Q: A leucine sits on a helix among acidic side chains in the target, PokP3, facing an antibody Fv. What do the predictions say about mutating that antibody?

Target sequence: MPELTMGELTRILRECAGEGEGVAHDGEFADTLFTDLGYDSLAVLETASRLKRDYGVELTDDEVVDVGTPARLLELARRQIAARS

Starting heavy and light chains: VH: QVQLVESGGGVVQPGRSLRLSCAASGFTFSDYYMHWVRQAPGKGLEWVAIISYDSDLKYYADSVKGRFTISRDNSKNTLHLQMNSLRAEDTAIYYCARDTRSRGSGSFHYGMDVWGQGTTVTVSS VL: QSVLTQPPSVSEAPRQRVTISCSGSSSNFRWDGVNWYQQFPGKAPKLLIYYANKRPSGVSDRFSGSKSGTSASLAISGLQSEDEAYYYCAALGLSGPVIVFGGGTKLTVL

Computed backbone of the complex, before any changes:
């Protein structure tokens, strides 16, 4: 599996839900609220489901819904990947 | 022409089971999340369940959790609702509905933009 | 399970403007997932507004939506007799992507 980076997370998000209406350029994307990017909870939950399949990441629905930003989601996912090694 | 047609409704006794079907046409069914929504006679709408386009995600209203199972067969363009342990309060018109989001379309906002005509389920002694 | 509260009925004269409210909690409206549906008797619902303020193709610009904090609103301007219907809001529930409908509002055009 490729390393889970912001670029890889963005690719998964795009596959699940497409390009957001409020997509920020460059580093602003990572710190922009999912709601400001135009995603809803289903889009983020689908992304989390893909992370579970591809990286073994086990986030509860409540954790995913409360994550707020792509950077926070990536942080939680990478923490779990690191804990498994 | 985009269309959803429900079937499988009927009159059954409490504790029995029914399986509803929804036939989809006029769009790429396998690209869309799908919902079931019900409406008891003279009452408002009650959301029942959602399924993702690949069946990886399924969510249910608390009122049906553990008794109803949503499923889909993308090769036949059909959505299903298996309803077990039916109760009188399950009496309703059941609608299938397409979510506005499609896989890879660039829309991120849920909504139920295409609805069937509904199929009636009556649970009575 | 959350409760979305709508007035049971509203009425207004033709050509006027009416607003239908939908009250919930901050959690219900955190994701901007508020929808509005129109339903005529004996018919399936029709999506009028999604994502708080967006209109699907084919929906008149007389319909508009807004969201603020713990409430959402549907506004209908230039009221016509054919606008008489039930109107439902829907939003996300408190846990996961469970969708909750409001109780519905009957609009009468006097």
């Amino acid at each position: 599996m490729p390393e889970l980076t912001m670029g890889e997370l963005t690719r998964i998000l795009r596959e699940c839900a497409g390009e957001g209406e409020g997509v920020a350029h460059d580093g602003e994307f990572a710190d922009t609220l999912f709601t400001d990017l135009g995603y809803d909870s289903l889009a983020v939950l689908e992304t989390a489901s893909r992370l579970k399949r591809d990286y073994g990441v086990e986030l509860t629905d409540d954790e995913v819904v409360d994550v707020g930003t792509p950077a926070r989601l990536l942080e939680l996912a990478r923490r779990q990947i690191a804990a498994r090694s | 022409q985009v269309q959803l047609v429900e079937s499988g409704g009927g009159v059954v006794q409490p504790g029995r089971s029914l399986r509803l079907s929804c036939a989809a046409s006029g769009f790429t069914f396998s690209d869309y999340y799908m919902h079931w929504v019900r409406q008891a006679p003279g009452k408002g709408l009650e959301w029942v369940a959602i399924i993702s386009y690949d069946s990886d995600l399924k969510y249910y209203a608390d009122s049906v959790k553990g008794r109803f199972t949503i499923s889909r067969d993308n090769s036949k363009n059909t959505l299903h609702l298996q309803m077990n342990s039916l109760r009188a309060e399950d009496t309703a018109i059941y609608y299938c509905a397409r979510d506005t989001r499609s896989r890879g379309s660039g829309s991120f906002h849920y909504g139920m933009d295409v609805w069937g005509q509904g199929t009636t389920v009556t649970v009575s002694s | 399970q959350s409760v979305l509260t709508q007035p049971p009925s509203v009425s207004e004269a033709p050509r006027q403007r009416v607003t239908i409210s939908c009250s919930g909690s901050s959690s219900n409206f955190r994701w901007d997932g508020v929808n509005w549906y129109q339903q005529f008797p004996g018919k399936a619902p029709k999506l009028l507004i999604y994502y708080a303020n967006k209109r699907p193709s084919g929906v008149s610009d007389r319909f508009s939506g807004s969201k603020s904090g713990t409430s959402a609103s549907l506004a209908i301007s230039g009221l016509q007799s054919e606008d008489e219907a039930y109107y439902y809001c829907a939003a996300l529930g408190l846990s996961g992507p469970v969708i909750v409908f409001g109780g519905g509002t009957k609009l009468t055009v006097l």

A: Every structure and outcome here is a model's prediction, not a measurement. Numbering runs sequentially along each chain. Initially, heavy Ile50, heavy Arg101 and light Pro97 surround that leucine, target Leu42. Heavy Tyr33 and Tyr53 hydrogen-bond to target Glu46, and heavy Arg101 pairs with target Asp40.

Q: Is it true that heavy tyrosine 53 to glutamate, heavy phenylalanine 108 to lysine and light leucine 94 to phenylalanine together leave predicted binding unaffected?

A: Yes, essentially. Heavy Lys108 gains a salt bridge to target Glu21, but heavy Glu53 replaces a hydrogen bond to target Glu46 with a like charge. Light Phe94 only grazes the target. Gains and losses may cancel, and the start remains the parent sequence.

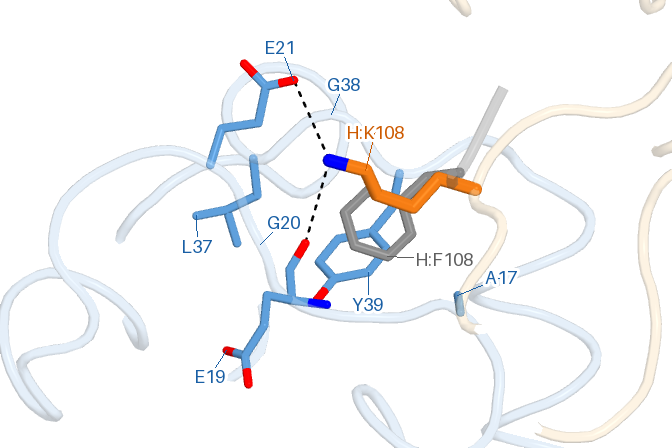
Heavy phenylalanine 108 to lysine near target Glu21 and Tyr39, with the old side chain gray, the new orange and the target blue. Here and below, any dashes link polar atoms that lie close in one sampled model; the text goes by what most predictions agree on, which may be fewer bonds.

Q: Sort heavy serine 107 to glycine: stronger predicted binder, weaker or no change?

A: No change, so it is not kept. The serine only brushes target Ala17, and glycine makes no steady contact.

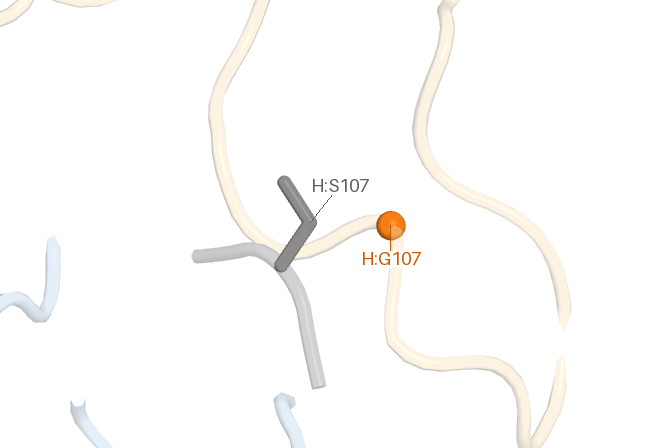
Heavy serine 107 to glycine, with no target residue close enough to draw.

Q: Does combining heavy aspartate 56 to histidine, heavy serine 107 to glycine and light serine 95 to asparagine help or hurt predicted binding?

A: It helps, and becomes the parent sequence. In CDR-H2, His56 rests against target Arg53, replacing a salt bridge. In CDR-H3, Gly107 now forms a backbone hydrogen bond with target Ala17. Light position 95 remains peripheral. No single mutation can be credited.

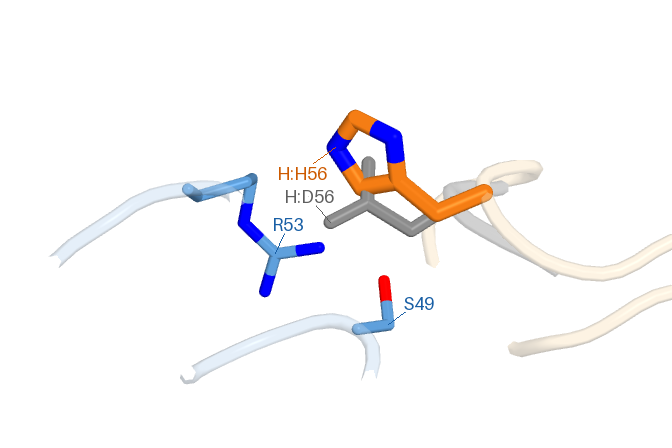
Heavy aspartate 56 to histidine beside target Ser49 and Arg53.

Q: True or false: heavy histidine 56 to aspartate with heavy glycine 107 to serine would outperform the parent sequence in the model.

A: False, it underperforms. The salt bridge to target Arg53 returns, but the backbone bond to target Ala17 goes. Light Asn95 alone apparently cannot sustain the gain.

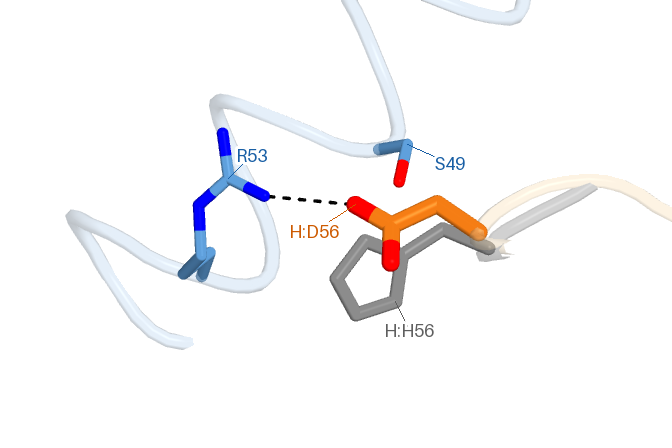
Heavy histidine 56 to aspartate near target Ser49 and Arg53.

Q: Where do heavy histidine 56 to aspartate, heavy glycine 107 to serine and light glycine 93 to aspartate together land against the parent sequence?

A: Below it. The model finds no reliable pose, so contacts cannot explain the result, though extra negative charge may suit this acidic target poorly.

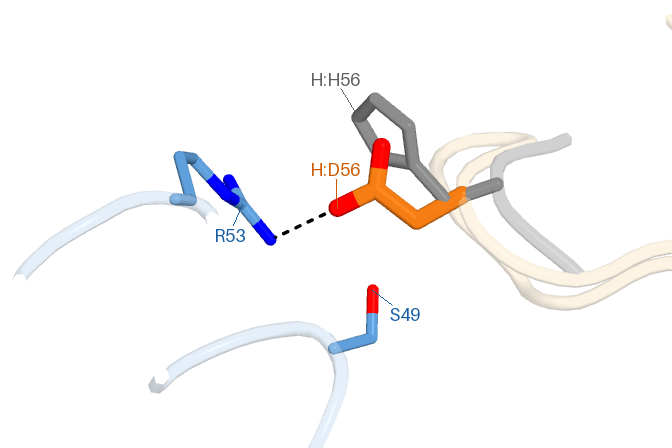
Heavy histidine 56 to aspartate, drawn with target Ser49 and Arg53.

Q: Does heavy phenylalanine 108 to glycine sacrifice predicted binding strength?

A: No, it improves greatly, giving a new parent sequence. The ring lay against target Gly18 to Gly20 and Tyr39, whereas glycine only skims Gly38 to Asp40. However, heavy Gly104 gains a backbone bond to target Glu15, and heavy Asp54 a salt bridge to target Arg53. Removing the ring probably lets CDR-H3 settle against the target's backbone.

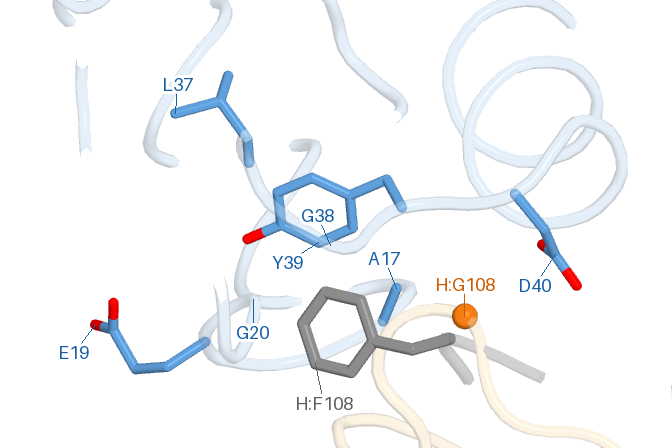
Heavy phenylalanine 108 to glycine near target Glu19, Gly20, Tyr39 and Asp40.

Q: Would heavy isoleucine 50 to alanine leave predicted binding unaffected?

A: No, it drops sharply. Isoleucine's light touch on target Leu42 disappears and the pose shifts, with heavy Tyr53 leaving target Glu46 and heavy Leu57 leaving target Leu45. Its bulk may brace CDR-H2. The parent sequence stays.

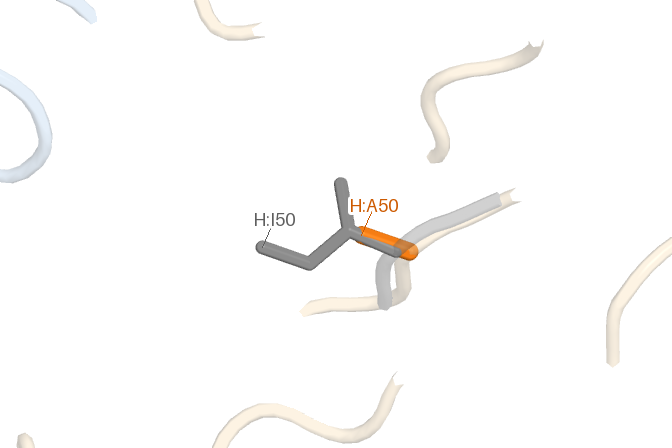
Heavy isoleucine 50 to alanine, the old binder overlaid on the new pose, with no target residue near enough to draw.

Q: Which bin suits light tyrosine 51 to serine: stronger predicted binder, weaker or no change?

A: No change, and it is not adopted. This CDR-L2 tyrosine only grazes target Glu21 and Gly38, so serine probably has little to lose.

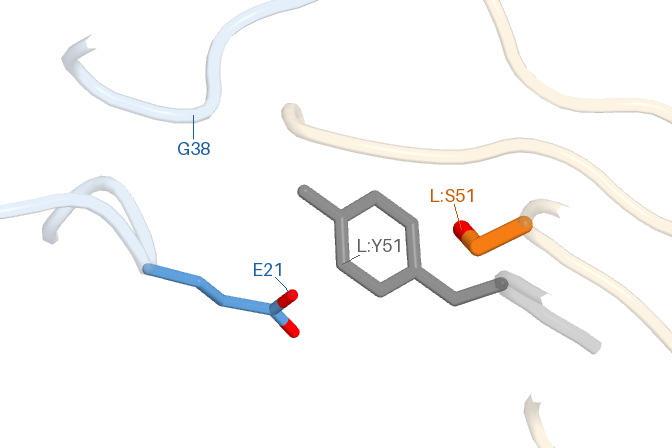
Light tyrosine 51 to serine near target Glu21 and Gly38.

Q: Say whether heavy histidine 56 to aspartate, alone, hurts or helps predicted binding.

A: It hurts badly. Histidine lies against target Arg53, while aspartate hardly reaches it, and heavy Gly104 loses its backbone bond to target Cys16. A ring seems to serve better here than another negative charge beside heavy Asp54.

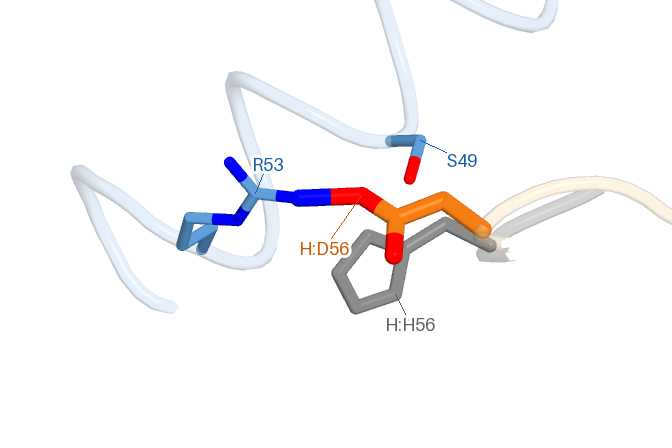
Heavy histidine 56 to aspartate next to target Ser49 and Arg53.

Q: True or false: heavy tyrosine 59 to arginine, heavy serine 105 to valine and light glycine 93 to tyrosine together beat the parent sequence in the model.

A: False, they underperform. Heavy Tyr59 covered target Leu42 and Leu45 and hydrogen-bonded to Asp61, while arginine merely brushes the helix. Heavy Val105 scarcely meets the target, light Tyr93 has no steady contact, and the pose shifts. The lost aromatic ring is a plausible but unisolated cause.

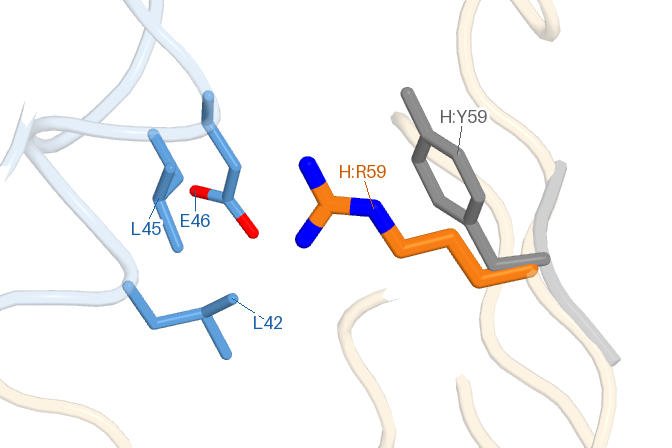
Heavy tyrosine 59 to arginine near target Leu42, Leu45 and Glu46, the old binder overlaid on the new pose.

Q: Where does heavy glycine 104 to glutamate land relative to the parent sequence?

A: Far below it in the prediction. Backbone bonds to target Glu15 and Cys16 give way to glancing contact, and the pose shifts. A side chain probably obstructs the close approach, especially an acid near Glu15.

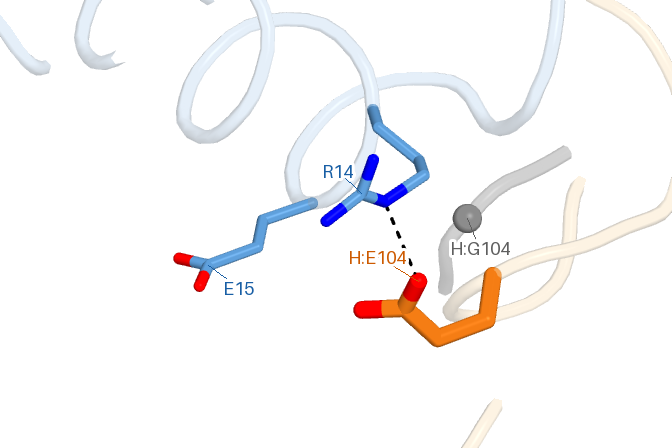
Heavy glycine 104 to glutamate near target Arg14 and Glu15, the old binder overlaid on the new pose.

Q: Does heavy glycine 107 to leucine with light leucine 92 to asparagine sacrifice predicted strength?

A: Yes, a great deal. Heavy Leu107 contacts target Glu19 and Tyr39, but the backbone bonds from heavy positions 104 and 107 vanish. Light position 92 also loses its hold on target Asp40. Either mutation could be responsible.

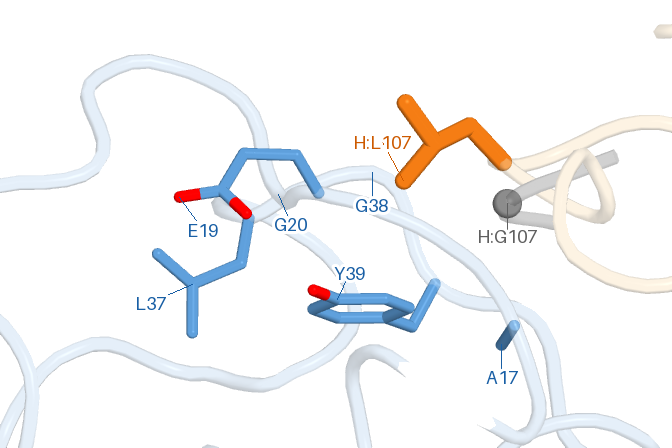
Heavy glycine 107 to leucine near target Ala17, Glu19 and Tyr39.

Q: Is it true that heavy serine 105 to arginine with heavy tyrosine 110 to threonine leaves predicted binding unaffected?

A: No, it rises, and both enter the parent sequence. Heavy Arg105 skims target Cys16 to Gly18 as serine did, and heavy Thr110 brushes target Asp40, where tyrosine had no steady contact. These contacts explain little, though positive charge may complement the acidic surface.

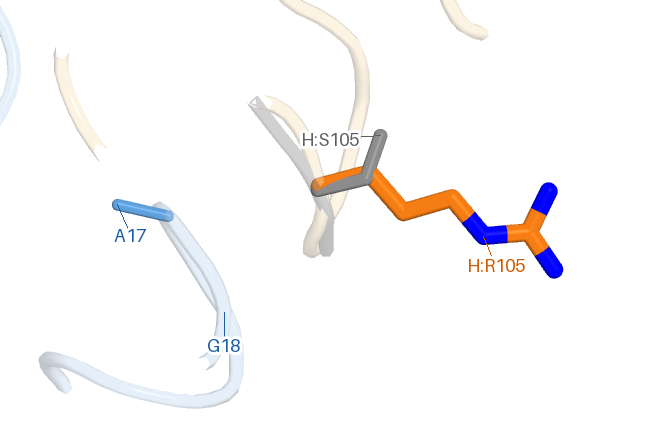
Heavy serine 105 to arginine near target Ala17 and Gly18.

Q: Sort heavy tyrosine 53 to lysine with heavy glycine 104 to methionine: stronger predicted binder, weaker or no change?

A: Much weaker. Heavy Lys53 bonds to the backbone of target Cys16 instead of engaging Glu46. Heavy Met104 loses glycine's backbone bonds, as glutamate did, suggesting that bulk matters even without charge, though the two mutations are not separated.

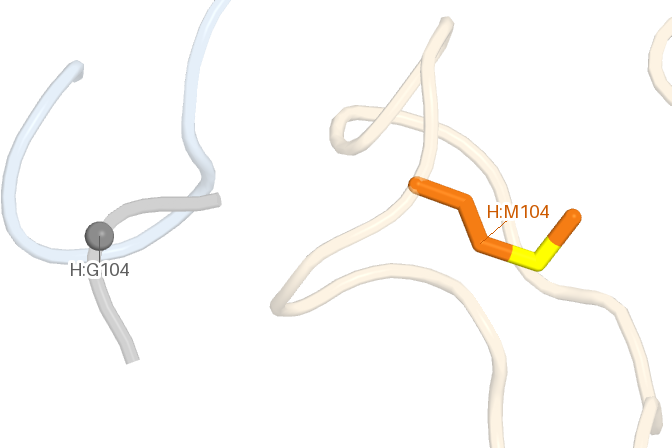
Heavy glycine 104 to methionine, the old binder overlaid on the new pose, with no target residue close enough to draw.

Q: Does heavy glycine 104 to glutamate with heavy arginine 105 to glycine help or hurt predicted binding?

A: It hurts severely. Neither new residue keeps a steady contact, the pose shifts, and heavy Gly107 releases target Ala17. A glycine one position along apparently cannot replace heavy Gly104.

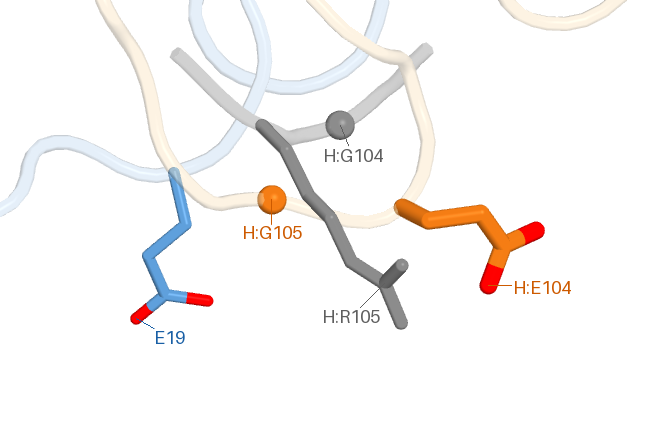
Heavy glycine 104 to glutamate and arginine 105 to glycine near target Glu19, the old binder overlaid on the new pose.

Q: True or false: heavy tyrosine 53 to phenylalanine with heavy arginine 105 to proline would outperform the parent sequence in the model.

A: False, it falls far short. Heavy Phe53 still touches target Glu46 but lacks the hydroxyl to bond with it. Heavy Pro105 makes no steady contact, and backbone bonds to target Cys16 and Ala17 disappear, perhaps because proline constrains the loop. Both may contribute.

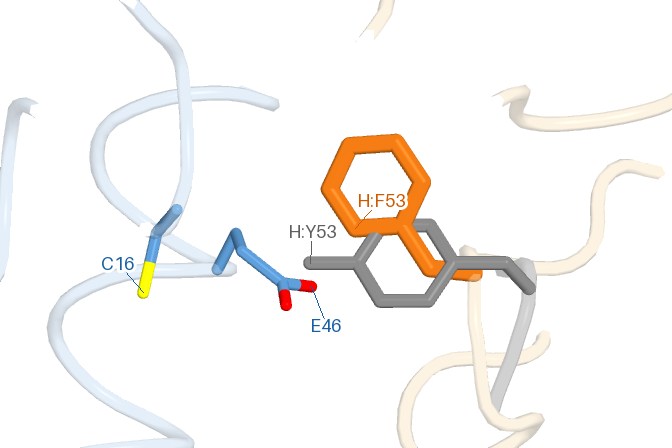
Heavy tyrosine 53 to phenylalanine beside target Cys16 and Glu46.

Q: Where does heavy glycine 107 to histidine with light leucine 92 to histidine land against the parent sequence?

A: Far below it in the prediction. Heavy His107 loses the backbone bond to target Ala17, and light His92 gives up leucine's packing against target Asp40 and Leu42. Crowding in either loop could explain it.

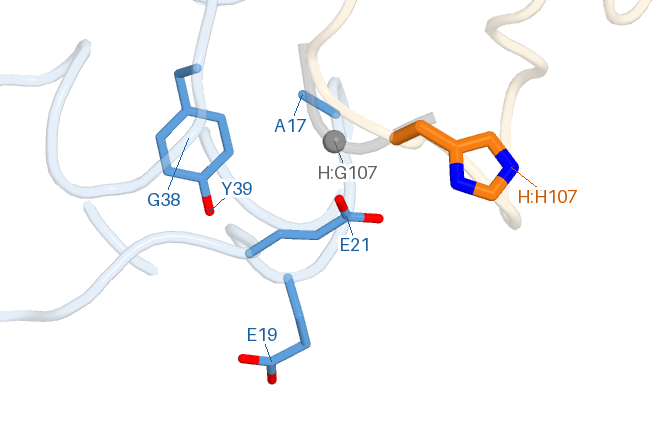
Heavy glycine 107 to histidine near target Ala17, Glu21 and Gly38.

Q: Which design comes out best overall?

A: The one carrying heavy His56, Arg105, Gly107, Gly108 and Thr110 with light Asn95. It is predicted to bind far better than the start, with a confidently modelled interface.

Its sequence: VH: QVQLVESGGGVVQPGRSLRLSCAASGFTFSDYYMHWVRQAPGKGLEWVAIISYDSHLKYYADSVKGRFTISRDNSKNTLHLQMNSLRAEDTAIYYCARDTRSRGRGGGHTGMDVWGQGTTVTVSS VL: QSVLTQPPSVSEAPRQRVTISCSGSSSNFRWDGVNWYQQFPGKAPKLLIYYANKRPSGVSDRFSGSKSGTSASLAISGLQSEDEAYYYCAALGLNGPVIVFGGGTKLTVL

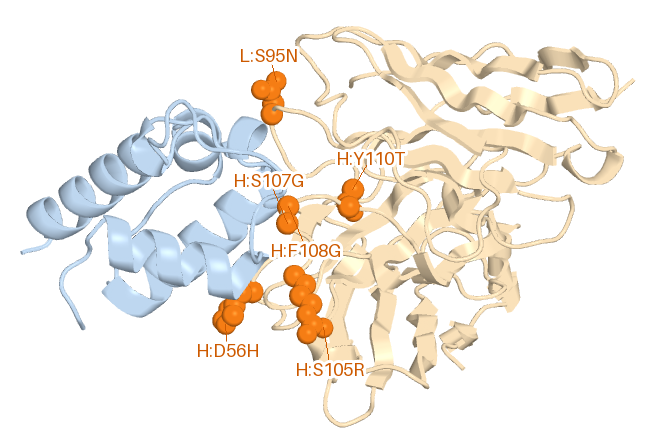
The final complex, target pale blue and binder pale orange, with side chains that differ from the start as orange spheres.

Q: What does this target want from a binder?

A: The predictions favor a CDR-H3 that lies backbone to backbone with it: glycines at heavy 104 and 107 against target Glu15 to Ala17, and at heavy 108 against target Asp40.

Around target Leu42 and Leu45, they favor hydrophobic side chains: heavy Leu57 and Tyr59 and light Leu92 and Pro97, with heavy Ile50 in support. Target Glu46 takes hydroxyls from heavy Tyr33 and Tyr53, and target Arg53 takes the ring of heavy His56 and the charge of heavy Asp54. Heavy Arg101 and light Lys54 pair with target Asp40 and Glu21.

The predictions disfavor replacing heavy Gly104, phenylalanine at heavy 108, alanine at heavy 50 and aspartate at heavy 56. Bulk at heavy 107, proline at heavy 105 and polar residues at light 92 also look best avoided, although those appear only in combined mutations.